# Single edits to a nanobody directed at an AsnC family transcriptional regulator

Target, an AsnC family transcriptional regulator from an Oceanospirillaceae bacterium: MACVFVQIRCNPGKTYAVADAIYEREIASELFSTSGDYDLLMKLYIPAEEDVGRFINDNLLGIEGISRSLTTLTFKAF

Starting nanobody (VHH): QVQLQESGGGLVQAGGSLRLSCAASGSVFSSDMMGWYRQAPGKQREFVAISYLRNRFYAGSVKGRFTISRDNAKNTVYLQMNSLEPEDTAVYYCNVENEDNNYWGQGTQVTVSA

Predicted structure:
Amino acid sequence: MACVFVQIRCNPGKTYAVADAIYEREIASELFSTSGDYDLLMKLYIPAEEDVGRFINDNLLGIEGISRSLTTLTFKAF
Amino acid sequence: QVQLQESGGGLVQAGGSLRLSCAASGSVFSSDMMGWYRQAPGKQREFVAISYLRNRFYAGSVKGRFTISRDNAKNTVYLQMNSLEPEDTAVYYCNVENEDNNYWGQGTQVTVSA
Repeated sequence: MACVFVQIRCNPGKTYAVADAIYEREIASELFSTSGDYDLLMKLYIPAEEDVGRFINDNLLGIEGISRSLTTLTFKAF
Repeated sequence: QVQLQESGGGLVQAGGSLRLSCAASGSVFSSDMMGWYRQAPGKQREFVAISYLRNRFYAGSVKGRFTISRDNAKNTVYLQMNSLEPEDTAVYYCNVENEDNNYWGQGTQVTVSA
């Protein structure tokens, strides 16, 4: 299982609605609000053979209020 | 501490079906990864299927034939194996993994005859 982080930038005033939508989909191991250019940080685990980009896009499809996402794969925890 | 007990393995003809069960003792949460790996003779252990929260993942070789399901009230994970092929022959291992721990069952043999 690979650990994946997704940073999510929300339209103004939409962060809590987007967070609720992600929470209801029950796909994220952890979900945080963040400061900076992005508003939410999602953590999940995906098998190495899975198409990570497609999985993330499919699970964010239909959530209104997302302006941008950035997916970061990790290789090793220290 | 979690202990895992697999059941449901056996001998089946090609095209047949089996259902594997794995009961976990101890605390297992819906966010913990529960699933199945397999190891054929002379091969490395390979991923088969994993479930956590609403996520369900399958190895490409079993997609459409195998279905993972989970009963969180019973701390039990199931693997429904349909359209079995001789290359599915392996020892199937139950696995529970979370951030801190990784638990394995003893394995159950599945043999698919031509």

Residues are numbered sequentially along each chain, not by an antibody scheme. The target site comprised helix residues Y23, E24, F55, D58 and N59, strand residues S29, E30, L44 and Y45, and loop residues M1, E26, I27, A28 and P47. All structures and binding changes were computed, and none was observed experimentally. Each step edited the template, meaning the best design so far, and was compared with it.

## Step 1: R54V

R54V put a short, branched side chain into CDR2. The starting nanobody had no reliable pose, so the arginine's partners were unknown. The variant was predicted to lose affinity. It could not be placed reliably either, leaving the loss unexplained.

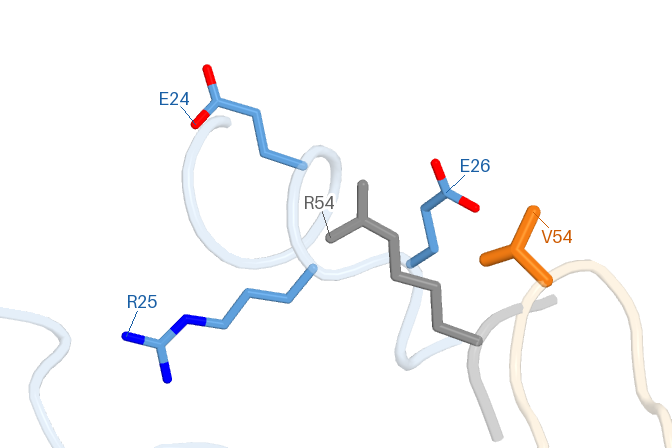
R54V near target E24, R25 and E26, with the old side chain gray, the new one orange and target residues blue. Throughout, dashed lines are the polar contacts of just the one model drawn; the text counts only contacts that most of the models share.

## Step 2: Y52W

Y52W enlarged a CDR2 aromatic residue whose contacts were also undefined. The computed outcome was a loss of binding. The pose stayed uncertain, although the larger ring may have been harder to accommodate.

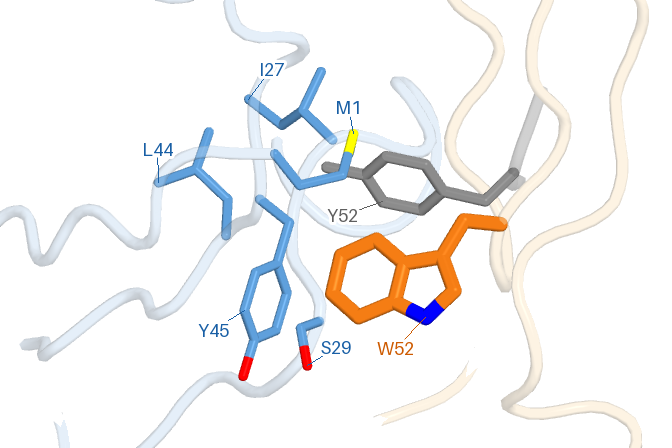
Y52W with target M1, I27, S29, L44 and Y45.

## Step 3: L53I

L53I moved the branch of a CDR2 side chain with no known partners closer to the backbone. Relative to the template, it made a poorer predicted binder. No dependable contacts emerged to say why.

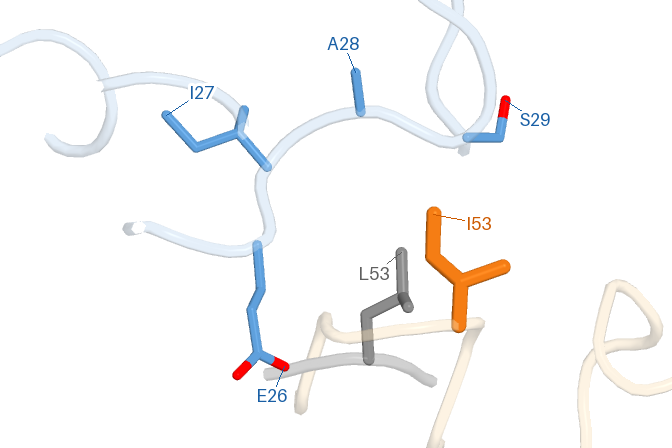
L53I beside target residues E26 to S29.

## Step 4: F57R

F57R exchanged a CDR2 ring, as yet without assigned contacts, for a long cation. The change decreased predicted affinity. The binding mode remained unresolved, as did the cause.

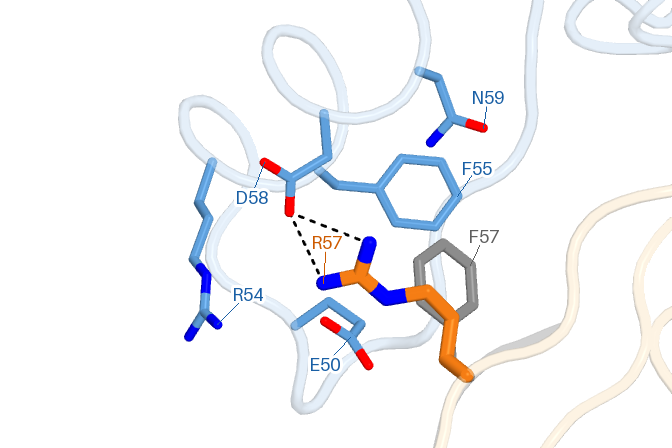
F57R near target E50, R54, F55, D58 and N59, with the old binder laid onto the new pose.

## Step 5: N55L

N55L replaced a CDR2 amide of unknown role with a hydrophobic group. The variant's modelled affinity decreased. Its placement was ambiguous, but losing a side chain capable of hydrogen bonding may have mattered.

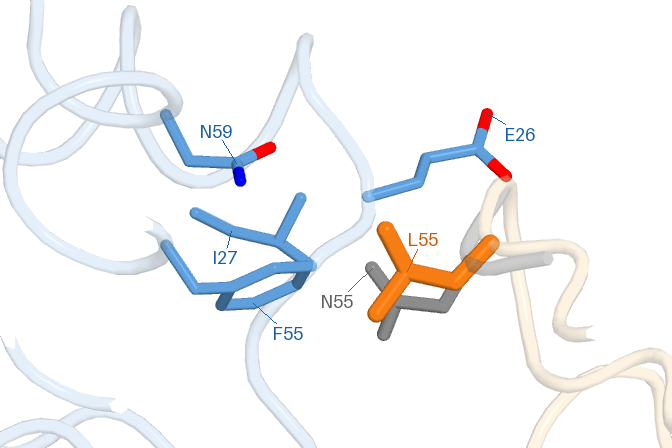
N55L with target E26, I27, F55 and N59.

## Step 6: N55G

N55G removed that same side chain altogether. This variant was expected to lose affinity and again lacked a credible pose. Since leucine and glycine both fared worse, polarity seemed a likelier requirement than size alone.

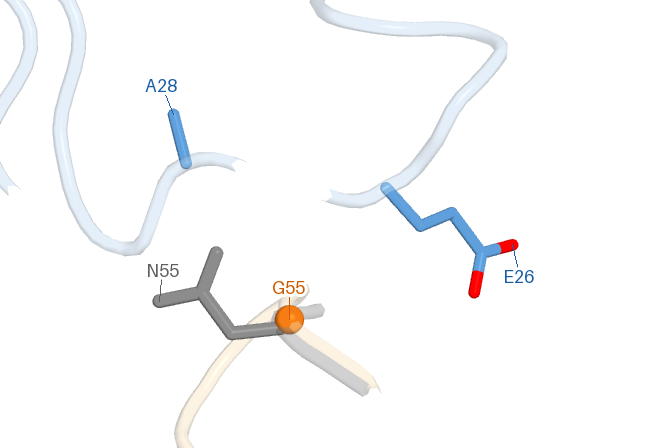
N55G near target E26 and A28, with the old binder superposed on the new pose.

## Step 7: E99Q

E99Q neutralized a CDR3 residue with no established contacts. The predicted result was weaker binding. No trustworthy pose accounted for it, and the starting sequence remained the template.

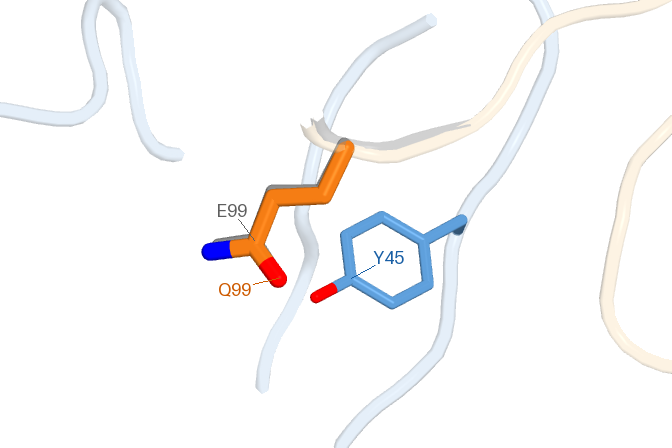
E99Q near target Y45, with the old binder laid onto the new pose.

## Step 8: Y52H

Y52H substituted a smaller, polar ring for the CDR2 tyrosine, whose partners were still unknown. It made the nanobody a better predicted binder and was carried forward.

The complex now had a well-defined pose. Binder H52 formed two hydrogen bonds with target S29, one involving backbone, and rested against target Y45. A compact ring able to donate or accept hydrogen bonds probably suited this spot better than tyrosine or tryptophan.

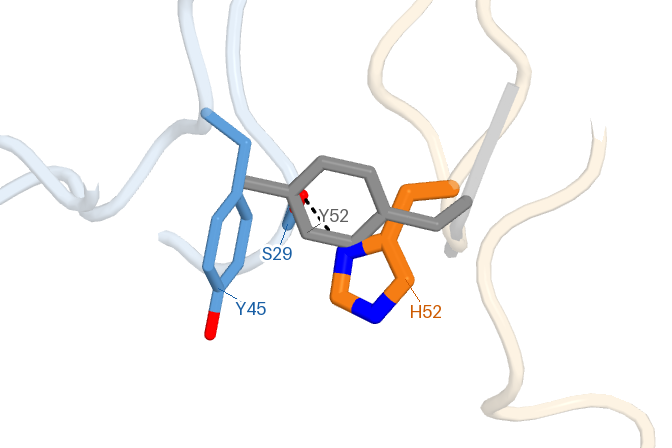
Y52H with target S29 and Y45, the old binder overlaid on the new pose.

## Step 9: R54Y

R54Y replaced a CDR2 arginine that hydrogen-bonded to the backbone of target Y23 and lay against Y23 and E26. The edit lowered computed affinity, and the pose became uncertain again. Neither tyrosine nor valine offered a long, flexible, positive donor, which plausibly suited a backbone carbonyl near an acidic residue.

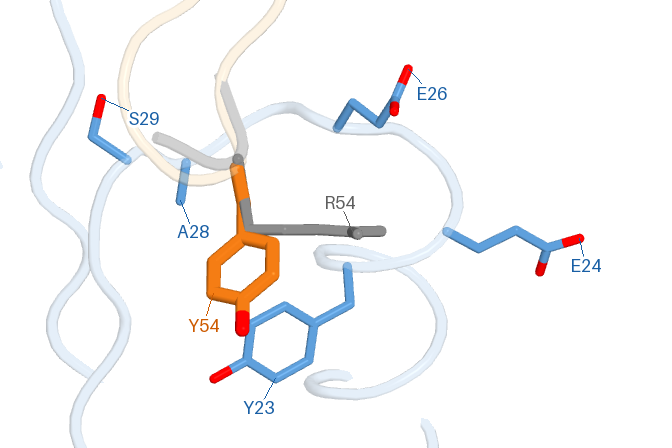
R54Y with target Y23, E24, E26, A28 and S29.

## Step 10: N55V

N55V altered a closely engaged CDR2 residue. The asparagine hydrogen-bonded to the backbone of target I27 and Y45, shared a main-chain bond with A28, and touched A28 and S29. Predicted affinity fell, and the variant could not be positioned with confidence. Like leucine and glycine, valine had no polar side chain to offer the target backbone.

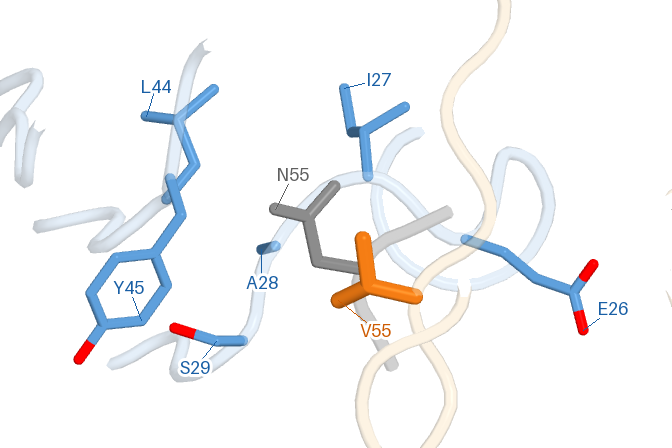
N55V with target E26 to S29, L44 and Y45.

## Step 11: N55S

N55S shortened the same asparagine, with its bonds to target I27, A28 and Y45, to a hydroxyl-bearing residue. The variant was predicted to gain affinity and became the template.

Binder S55 retained the I27 backbone bond and S29 contact but lost the links to A28 and Y45. Meanwhile, binder F57 traded target P47 and E50 for I27 and L44. Serine may have kept the useful bond while letting the loop settle better, despite making fewer contacts itself.

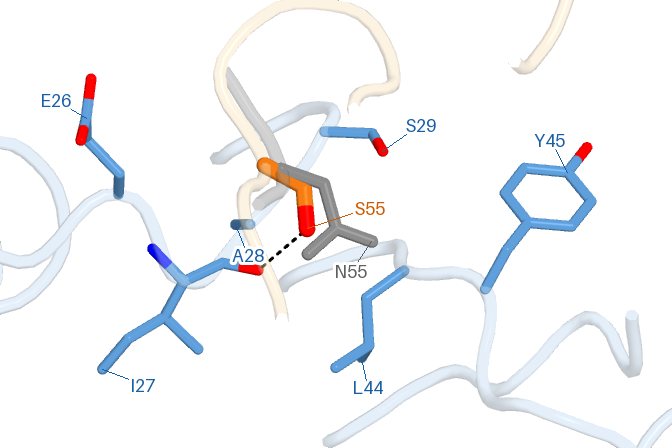
N55S among target E26 to S29, L44 and Y45.

## Step 12: F57Q

F57Q put an amide in place of the CDR2 ring that lay against target I27, L44, F55 and N59. The outcome was a large gain in predicted binding, and the edit was kept.

Binder Q57 hydrogen-bonded to the target's I27 backbone and to N59 while still touching F55. Binder S55 also gained a main-chain bond with target A28. A neutral amide apparently satisfied polar groups that phenylalanine could only cover, something the longer, charged arginine may have been ill-shaped to do.

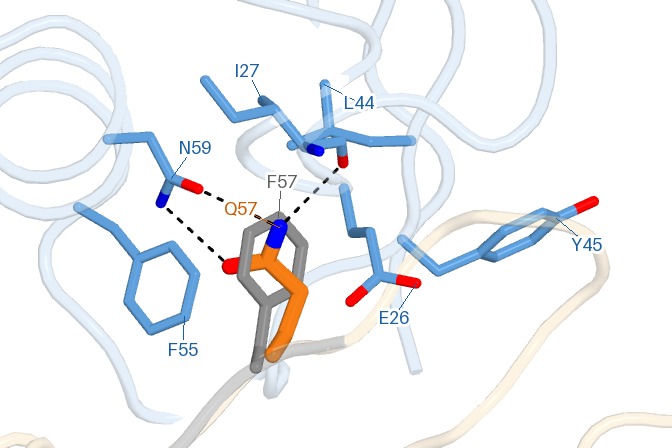
F57Q with target E26, I27, L44, Y45, F55 and N59.

## Step 13: S55R

S55R greatly enlarged the serine that bonded to the backbone of target I27 and A28 and touched A28 and S29. It made a far poorer binder in the model.

The arginine kept both bonds, reached target L44 and F55, and hydrogen-bonded to N59. However, binder Q57 lost its bonds to target I27 and N59. Arginine probably intruded on the glutamine's space, and new contacts by binder H52, L53 and Q57 did not compensate.

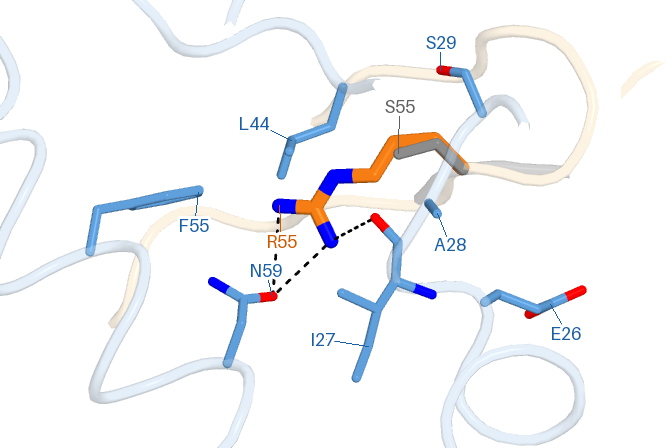
S55R with target E26 to S29, L44, F55 and N59.

## Step 14: Q57N

Q57N removed one methylene from the glutamine that bridged target I27 and N59 and touched F55. The change sharply decreased predicted affinity.

Asparagine kept the I27 bond and F55 contact but lost the N59 bond, suggesting it was too short to span both partners. The loss came despite a new salt bridge from binder R54 to target E26, a hydrogen bond from binder K63 to target N59, and contact between binder E97 and target M1.

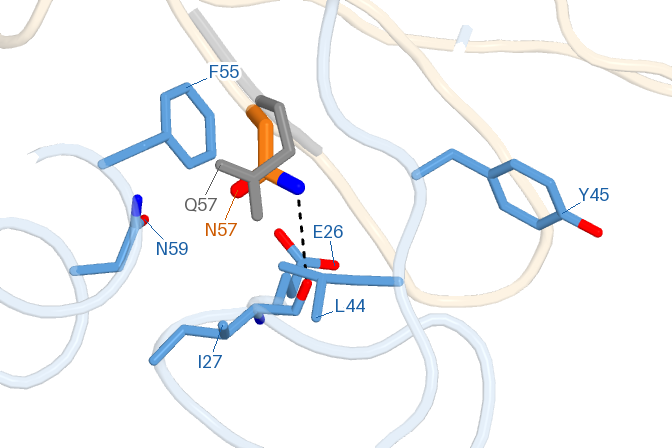
Q57N with target E26, I27, L44, Y45, F55 and N59.

## Step 15: S55D

S55D placed a negative charge on the residue bonded to the backbone of target I27 and A28. The variant's computed affinity dropped steeply, and no reliable pose remained. A carboxylate cannot normally donate a hydrogen bond, and it may have been repelled by backbone carbonyls or nearby acidic residues.

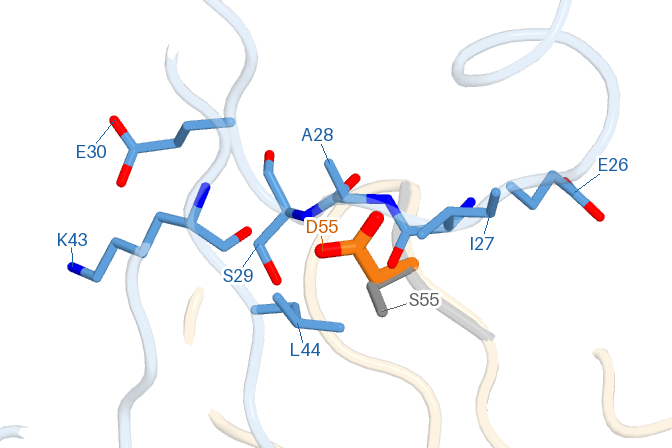
S55D near target E26 to E30, K43 and L44, with the variant laid onto the earlier design's pose.

## Step 16: R56K

R56K swapped one cation for another at a CDR2 position that touched target E26 and shared a main-chain bond with it. The variant was predicted to keep about the same affinity and was not adopted. Lysine preserved both interactions and added a salt bridge to E26. The backbone bond, available to either residue, perhaps mattered more.

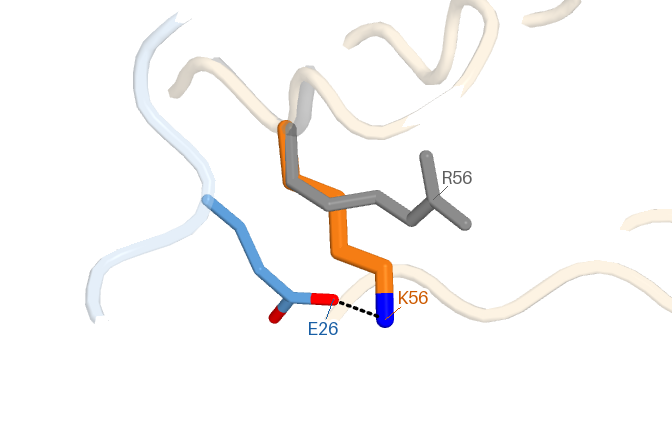
R56K beside target E26.

## The final design

The best design combined Y52H, N55S and F57Q. It had a confident modelled interface and far better predicted binding than the start.

Final sequence: QVQLQESGGGLVQAGGSLRLSCAASGSVFSSDMMGWYRQAPGKQREFVAISHLRSRQYAGSVKGRFTISRDNAKNTVYLQMNSLEPEDTAVYYCNVENEDNNYWGQGTQVTVSA

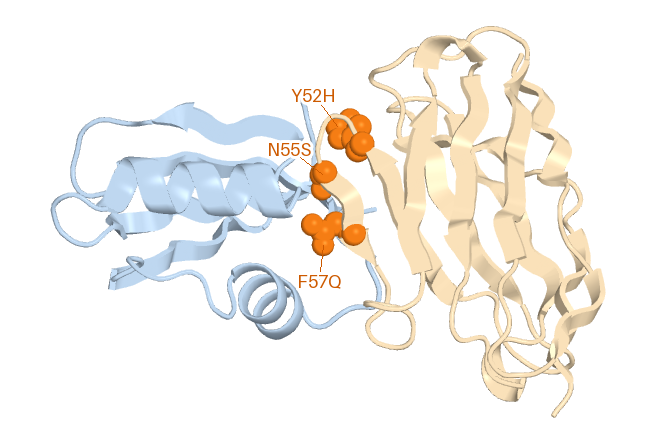
The whole final complex, with the target pale blue, the binder pale orange and side chains that differ from the start as orange spheres.

## What this target wants from a binder

The predictions favored a CDR2 that hydrogen-bonded along target E26 to S29, largely through the target's backbone. On the binder, they favored a compact polar ring at position 52, arginine at 54 and a small, neutral hydrogen-bond donor at 55. Position 57 did best with glutamine, long enough to join target I27 and N59, while 56 accepted arginine or lysine. Binder L53 touched target S29, and untested binder residues M33, F47 and I50 gathered around target M1.

The predictions disfavored larger rings at 52, valine or tyrosine at 54, and glycine, hydrophobic or charged residues at 55. They also disfavored phenylalanine, arginine or asparagine at 57 and, on the starting sequence, L53I and E99Q. Extra contacts did not help when they came at the expense of the hydrogen bonds made by binder Q57.